# Mutating a nanobody against a Bacteroidales acyltransferase

This site on a Bacteroidales acyltransferase posed a problem of mixed chemistry. Its strands and loops placed nonpolar side chains close to polar and charged ones, and a binder covering such a surface has to make up for the water it strips away.

Target sequence: MKVGLLQIGRHGVGTIDLKKSRTMLEISGTLMVLGKASIGSGSKISIATNAVLTLGDDFLMTGRSSIICQKAISFGEHCLLSWDILIMDTDFHEILNQEDEIINLPKPIHIGTHVWIGCRTTILKGVDIADNTIIAACSTISCNVSKSNVIYGDNGRILKEGVRWLR

Starting nanobody: EVQLVESGGGLVQAGGSLRLSCAASGFTSDVLYAGWYRQAPGKQRVVVASITSRGSIDYANSVKGRFTISRDNAKNTVYLQMNSLKPEDTAVYYCARFYRERGQPDLSWGQGTQVTVSS

Predicted starting complex, target first:
Amino acid sequence: MKVGLLQIGRHGVGTIDLKKSRTMLEISGTLMVLGKASIGSGSKISIATNAVLTLGDDFLMTGRSSIICQKAISFGEHCLLSWDILIMDTDFHEILNQEDEIINLPKPIHIGTHVWIGCRTTILKGVDIADNTIIAACSTISCNVSKSNVIYGDNGRILKEGVRWLR
Amino acid sequence: EVQLVESGGGLVQAGGSLRLSCAASGFTSDVLYAGWYRQAPGKQRVVVASITSRGSIDYANSVKGRFTISRDNAKNTVYLQMNSLKPEDTAVYYCARFYRERGQPDLSWGQGTQVTVSS
């Protein structure tokens, strides 16, 4: 594991009891931290064997969020993840068709540079999120969101274009 | 899926050098990062060097100053120059690329190339 400056459990939001909300890491694969990263309390990161989670510089996940990586999940620089977020590149369990073929293998996720993900958002396998975007709170993203400088809502619905955000 | 082929491994005496190459076949238009990993017998595969699309490079502490990652985008190839090799560098070396293909992120691994460093 290559680590820049990684802070765990020092960030909180008003809805998290820091004394009772531990962050848990289960790392069998690779966690690459390319600069500074902060992972707030109550969070869970699971990285399977041969899976790779990459955190770009200035990564902040404020709390009570889960990243489940069974193949690959990558974040660009300056990403802000609020709280109660779930990001997983896997369905965990296999789905078989009538020929006993697995049809839901893990699919990598890419989240670009300078992305703000609102609280209670779920990002599912195979999703690519463009640079300089905002994902509105309470969204489930199961498809690519390819246009920069946009606020996306549930299912990638465009809520507003021509925007930028500041931390 | 992009296929990755490593080459350049082999047997070398301690203090020697090897240059590994990782050529990608097929279409690869948007590489997000590339890396070299190694796996010694009975151990987990670990990253030794990585390079991002923006040119940011990281090395494992055990290889800093001895290994250099580089890329040639025209040849769609990533290299690992390994100098001052030690017996503990003995491992199967794998390249990996994280990339977009038609808007879909994917991670590909090479088949691996053996590096053996004798005392």
């Amino acid at each position: 594991m290559k680590v820049g400056l990684l802070q765990i459990g020092r960030h909180g939001v008003g809805t998290i009891d820091l004394k009772k909300s531990r962050t848990m890491l289960e790392i069998s694969g690779t966690l690459m931290v390319l600069g500074k990263a902060s992972i707030g309390s109550g969070s869970k990161i699971s990285i399977a064997t041969n899976a790779v989670l990459t955190l770009g510089d200035d990564f902040l996940m404020t709390g009570r969020s889960s990243i489940i990586c069974q193949k690959a999940i990558s974040f660009g620089e300056h990403c802000l993840l609020s709280w109660d977020i779930l990001i997983m590149d896997t369905d965990f369990h296999e789905i078989l068709n009538q020929e006993d073929e697995i049809i839901n293998l893990p699919k990598p996720i890419h989240i670009g540079t300078h992305v703000w993900i609102g609280c209670r958002t779920t990002i599912l396998k195979g999703v690519d999120i463009a640079d300089n975007t905002i994902i509105a709170a309470c969204s489930t993203i199961s498809c690519n969101v390819s246009k920069s400088n946009v606020i996306y809502g549930d299912n990638g619905r465009i809520l507003k274009e021509g925007v930028r955000w500041l931390r | 899926e992009v296929q990755l082929v490593e080459s350049g491994g082999g047997l070398v005496q301690a203090g020697g050098s090897l240059r590994l190459s990782c050529a990608a076949s097929g279409f690869t238009s948007d590489v997000l990062y590339a890396g070299w990993y190694r796996q010694a017998p009975g151990k987990q595969r670990v990253v030794v060097a990585s390079i991002t699309s923006r040119g940011s490079i990281d090395y494992a502490n055990s290889v800093k100053g001895r290994f250099t990652i580089s890329r040639d985008n025209a040849k769609n190839t990533v290299y690992l120059q390994m100098n001052s090799l030690k017996p503990e560098d003995t491992a199967v070396y794998y390249c990996a690329r994280f990339y977009r293909e038609r808007g879909q992120p994917d991670l590909s691994w090479g088949q691996g190339t053996q590096v053996t460093v004798s005392s």

All structures and outcomes here were computed from predictions of the interface, and none was measured. Numbering runs sequentially along each chain, with no antibody scheme. Each variant was built on and compared with the template, meaning the best design so far. Target residues are labelled as such, and all others belong to the nanobody.

## D106Y

Once D106Y was made, the predicted interaction with the target was severely undermined. D106, in CDR3, had formed a salt bridge with target K71, and the tyrosine variant could not be placed confidently. A bulky, neutral ring was probably no substitute for a carboxylate beside that lysine.

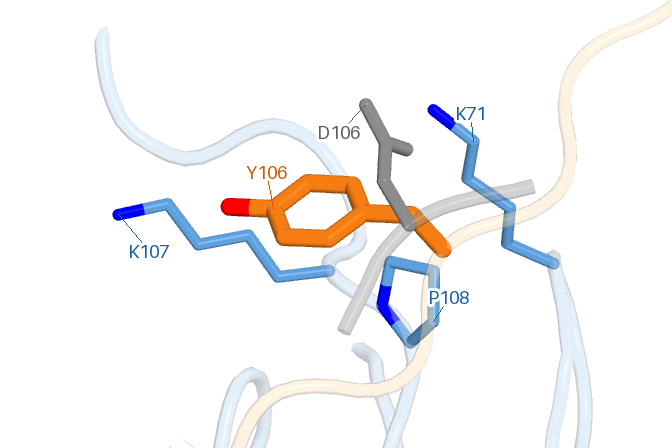
D106Y laid onto the template's pose, with the old side chain gray, the new one orange and target K71, K107 and P108 blue. Dashes in these pictures mark polar contacts in a single prediction; the text goes by what most predictions agree on, which may be fewer bonds.

## D58V

The D58V variant's modelled grip was tighter than before, and it became the template. In CDR2, D58 had rested against target K2, whereas valine only grazed target L34. S50 gained contact with target M32, and Q44 lost a hydrogen bond to the backbone of target S28. These small changes did not clearly explain the gain.

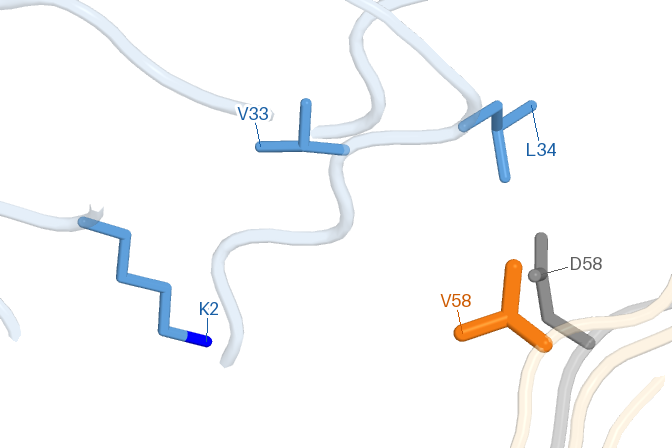
D58V with target K2, V33 and L34.

## R54G/F98W

Following R54G/F98W, the nanobody was predicted to bind much more weakly, with no reliable pose. In the template, R54 in CDR2 paired with target E77, and F98 in CDR3 lay against target A72, S74, P108 and H110. Glycine removed a charge and tryptophan may have been too large, so either could have been responsible.

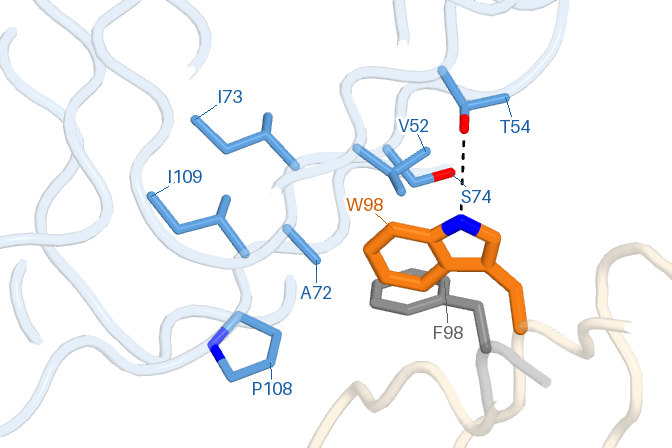
F98W with target residues including A72, S74 and P108.

## P105Y

With P105Y in place, the computed interaction was greatly weakened. P105 in CDR3 had nestled against target P108, I109, H110 and D128, but no convincing complex emerged with tyrosine. Its long, rigid side chain may not have fitted there.

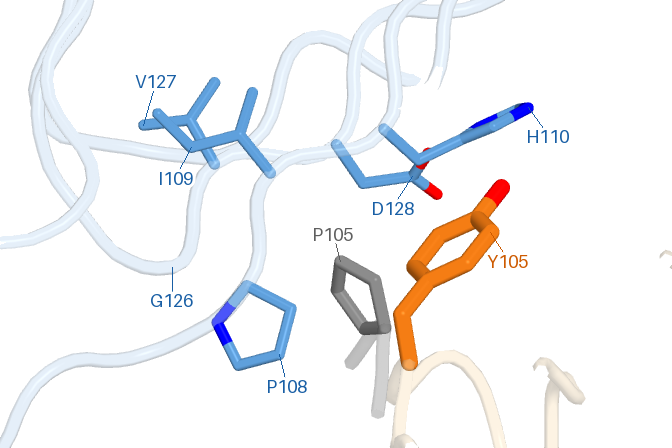
P105Y laid onto the template's pose, near target P108, I109, H110 and D128.

## V58N/F98L

The V58N/F98L variant's predicted grip was far looser, and its placement was uncertain. V58 had only brushed target L34, while F98 had covered target A72, S74, P108 and H110. That made loss of the aromatic ring the likelier cause, although this pair could not separate the two.

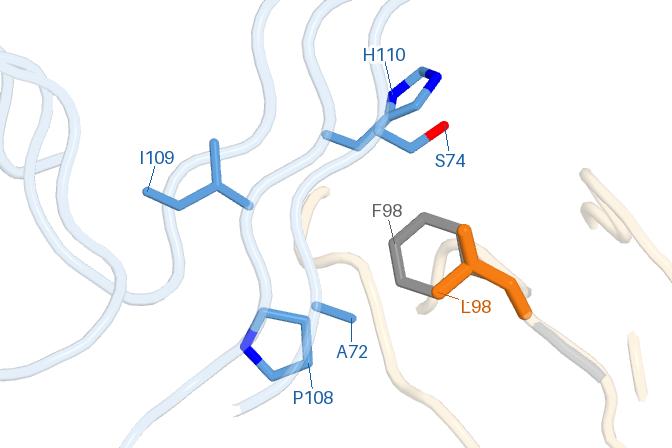
F98L laid onto the template's pose, near target A72, S74, P108 and H110.

## G103S/L107T

After G103S/L107T, both in CDR3, binding was expected to be much weaker, and no dependable pose was found. The backbone of G103 had hydrogen-bonded to target N144, and L107 had sat on target V52 and A72. Serine may have restricted the loop, or the shorter, more polar threonine may have covered that nonpolar patch poorly.

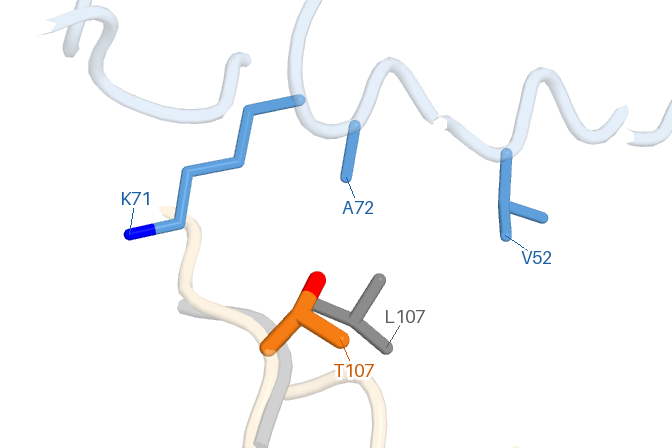
L107T laid onto the template's pose, near target V52, K71 and A72.

## P105L

Once P105L was made, the predicted interaction was strengthened, and the mutation joined D58V in the template. Like proline, leucine touched target P108, I109, H110 and D128, so it perhaps filled the same space better or relaxed the backbone. Elsewhere, R54 switched its salt bridge from target E77 to target D131, V58 settled onto target L34, and Y33 lost a hydrogen bond to target T54.

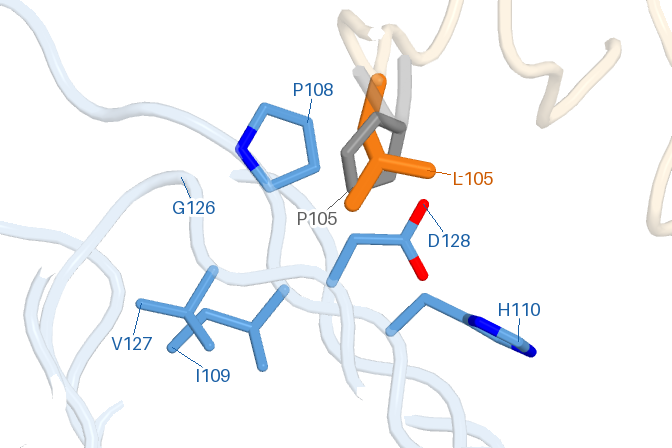
P105L with target P108, I109, H110 and D128.

## D106L

The D106L variant's computed grip was far looser than the template's. Leucine gave up the salt bridge to target K71 and found no lasting contact. The nanobody also shifted, separating Y37 from target V52, R54 from target D131 and V58 from target L34. The charge pair had probably helped hold the whole binder in register.

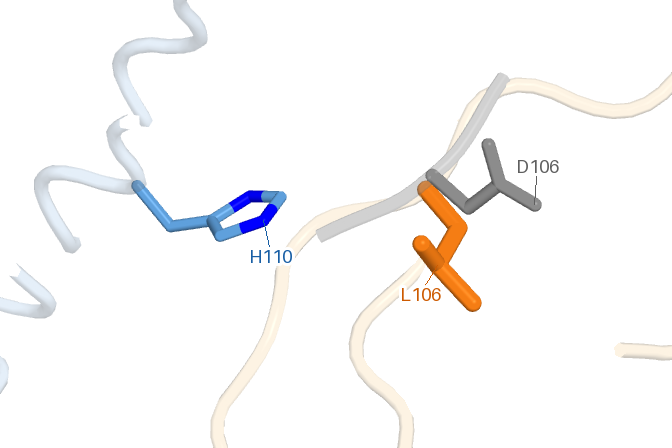
D106L with target H110, the template laid onto the variant's pose.

## D106S/L107I

Following D106S/L107I, the nanobody was modelled as binding far more weakly. Serine lost the pairing with target K71 and merely skimmed target P108, while isoleucine kept target A72 but lost target V52. The pose moved, and V47 met target M32. Both mutations cost contacts, so neither could take sole blame.

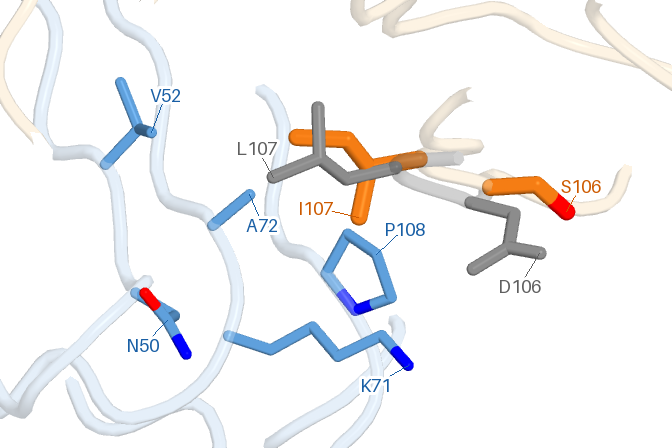
D106S/L107I with target N50, V52, K71, A72 and P108.

## L32F/L105R

With L32F/L105R introduced, the predicted interaction was badly undermined, leaving no trustworthy pose. L32 in CDR1 had touched target H110, as had L105, which also lay against target P108, I109 and D128. Arginine might in principle have paired with that aspartate, but burying its charge or crowding the histidine with two larger residues may have cost more.

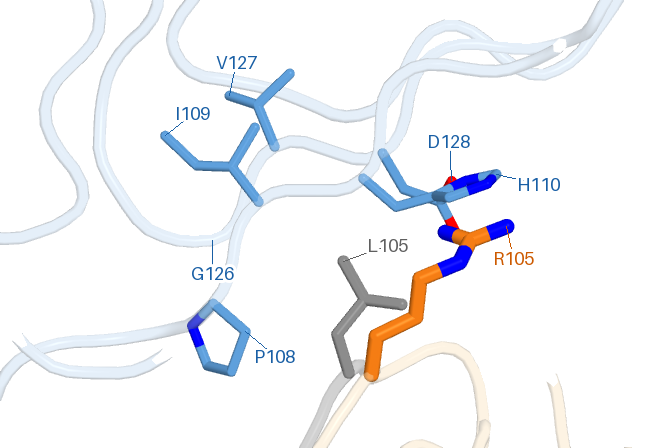
L105R laid onto the template's pose, near target P108, I109, H110 and D128.

## L107E

The L107E variant's expected grip was much looser, and it could not be positioned with confidence. Leucine had covered target V52 and A72, whose side chains offer a carboxylate nothing in exchange for its lost water. Even with target K71 nearby, this position appeared to need a nonpolar group.

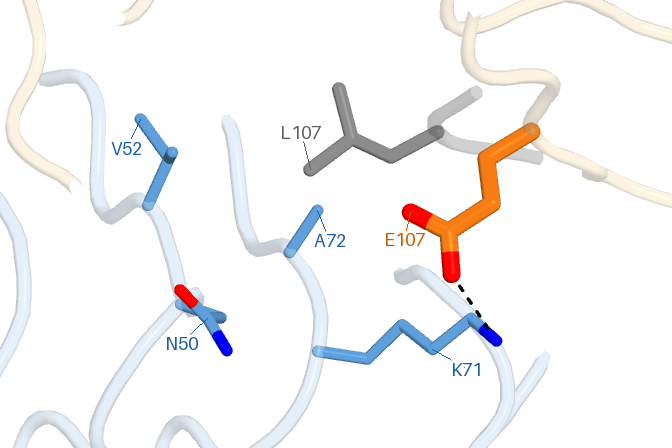
L107E with target N50, V52, K71 and A72.

## F98L/L105P

After F98L/L105P, predicted binding was far weaker and the pose was unresolved. F98 had spanned target A72, S74, P108 and H110, next to L105 on target P108, I109, H110 and D128. Restoring proline undid an earlier gain, but proline had supported a defined complex before, so suspicion again fell on F98L.

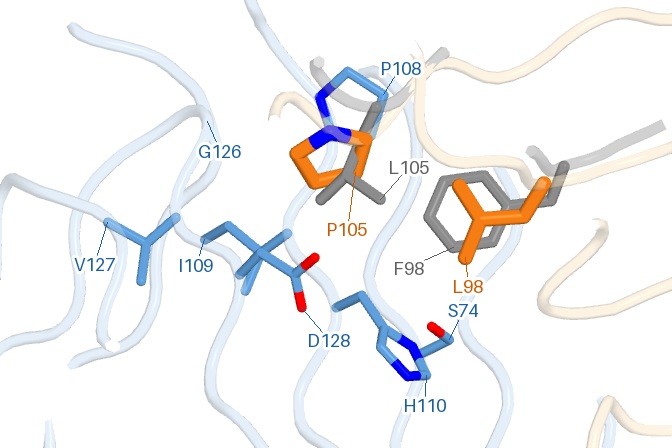
F98L/L105P with target S74, P108, I109, H110 and D128.

## R100K

Once R100K was made in CDR3, the modelled interaction was sharply weakened. Lysine kept the salt bridge to target D128 and lay against that residue, but lost arginine's hydrogen bond to target H110. Charge alone seemed insufficient, probably because the broad guanidinium group could serve both partners at once.

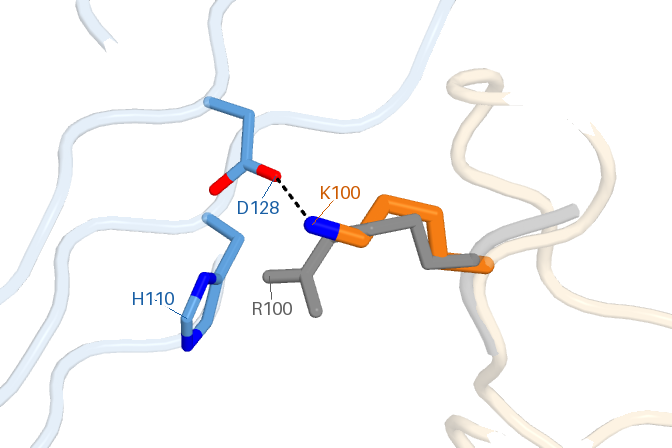
R100K with target H110 and D128.

## A34D/L107F

The A34D/L107F variant's predicted grip was tighter, and both mutations entered the template. Position 34 in CDR1 made no consistent target contact before or after. F107 kept leucine's contacts with target V52 and A72 and also reached target K71.

Around it, Y33 regained its hydrogen bond to target T54, and W109 settled against target N50 and hydrogen-bonded to its backbone, while F98 lost touch with target H110. The contacts pointed to the new ring, though this pair alone could not prove it.

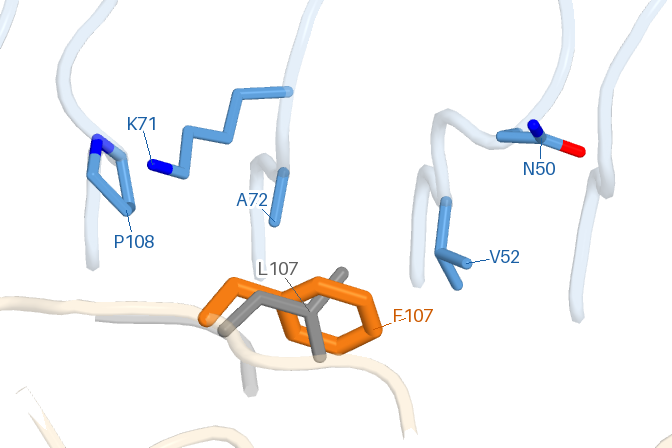
L107F with target N50, V52, K71, A72 and P108.

## V58N

Following V58N, the nanobody was predicted to bind about as strongly as before, and the template kept valine. Asparagine also rested on target L34, and V47 picked up target M32. The earlier benefit of D58V may therefore have come from removing aspartate more than from adding a hydrophobe. This tolerance also strengthened the case against F98L in V58N/F98L.

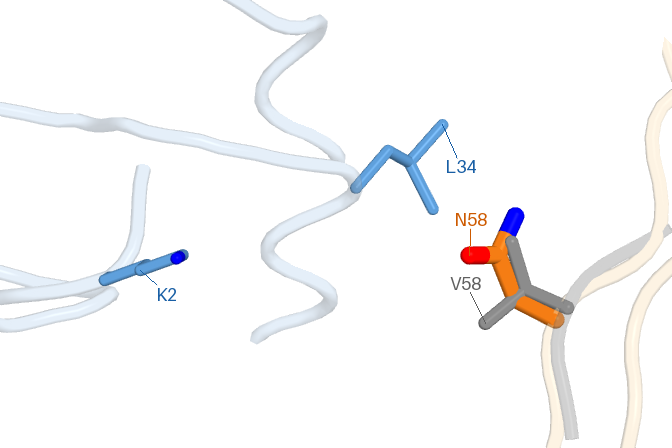
V58N with target K2 and L34.

## F107L

With the reversion F107L, the computed interaction was weakened, so phenylalanine stayed. Leucine held target V52 and A72 but no longer reached target K71. Y33 lost its packing and hydrogen bond with target T54, and W109 its hydrogen bond to target N50. Because D34 remained, this variant isolated a benefit from phenylalanine, which perhaps also helped seat other parts of the binder.

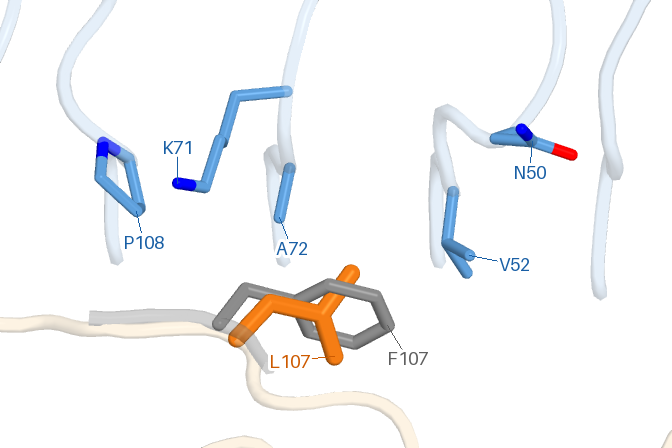
F107L with target N50, V52, K71, A72 and P108.

## F98S/F107Q

The F98S/F107Q variant's modelled grip was far looser, with no credible placement on the target. F98 had covered target A72, S74 and P108, and F107 target V52, K71 and A72. Swapping both rings for polar groups probably dismantled the nonpolar centre of the interface, though their separate shares were unknown.

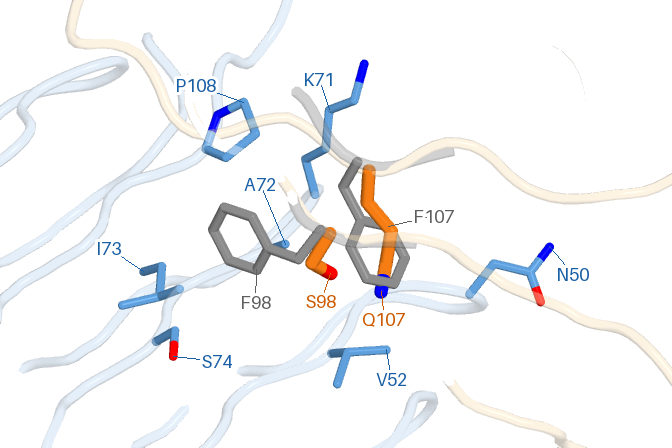
F98S/F107Q laid onto the template's pose, near target V52, K71, A72, S74 and P108.

## L105T

After L105T, the nanobody was expected to bind much more weakly. Threonine hydrogen-bonded to target D128 but gave up leucine's packing against target P108, I109, H110 and D128. F98 regained target H110, while V58 lost target L34 and F107 lost target K71. The new hydrogen bond apparently could not repay the lost packing.

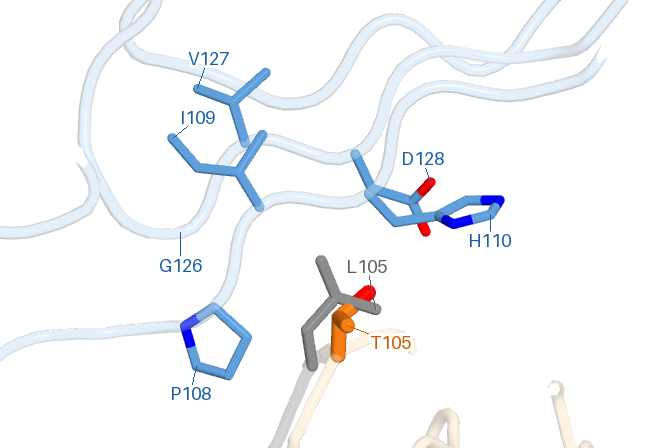
L105T with target P108, I109, H110 and D128.

## The design carrying A34D/D58V/P105L/L107F

The best design overall was the template established by A34D/L107F. It was predicted to bind far better than the starting nanobody, and its interface was modelled with confidence.

Final sequence: EVQLVESGGGLVQAGGSLRLSCAASGFTSDVLYDGWYRQAPGKQRVVVASITSRGSIVYANSVKGRFTISRDNAKNTVYLQMNSLKPEDTAVYYCARFYRERGQLDFSWGQGTQVTVSS

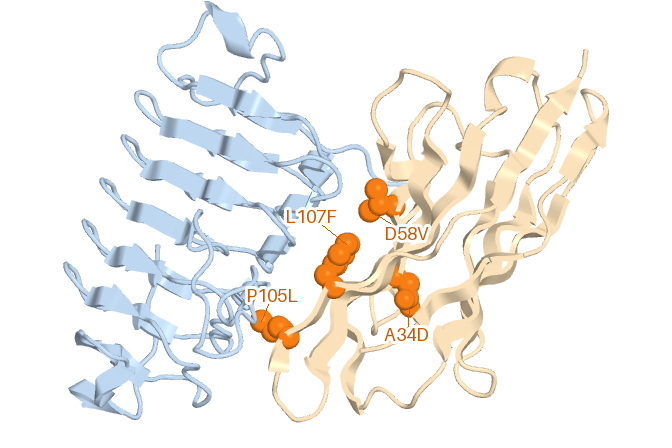
The final complex, with the target pale blue, the nanobody pale orange and the side chains that differ from the start as orange spheres.

## What this target wants from a binder

The predictions favored an interface carried by CDR3, with a nonpolar centre. That meant phenylalanine at 107 over target V52, K71 and A72, and leucine at 105 against target P108, I109 and H110. They also favored keeping F98 over target A72, S74 and P108, although it was only ever mutated alongside another residue. Two polar anchors flanked this centre: aspartate at 106 for target K71, and arginine at 100 for target D128 and H110.

Outside CDR3, L32, Y33 and S50 added contacts, as did framework residues Y37, Q44, V47 and W109, but none was tested alone. Position 58 accepted either valine or asparagine, and D34 was carried along without evidence of a benefit of its own.

The predictions argued against replacing D106 with a neutral residue, substituting lysine for R100, putting charged or polar groups at 107, and using tyrosine or threonine at 105. A nearby opposite charge or hydrogen-bond partner on this target was a poor reason to give up nonpolar packing.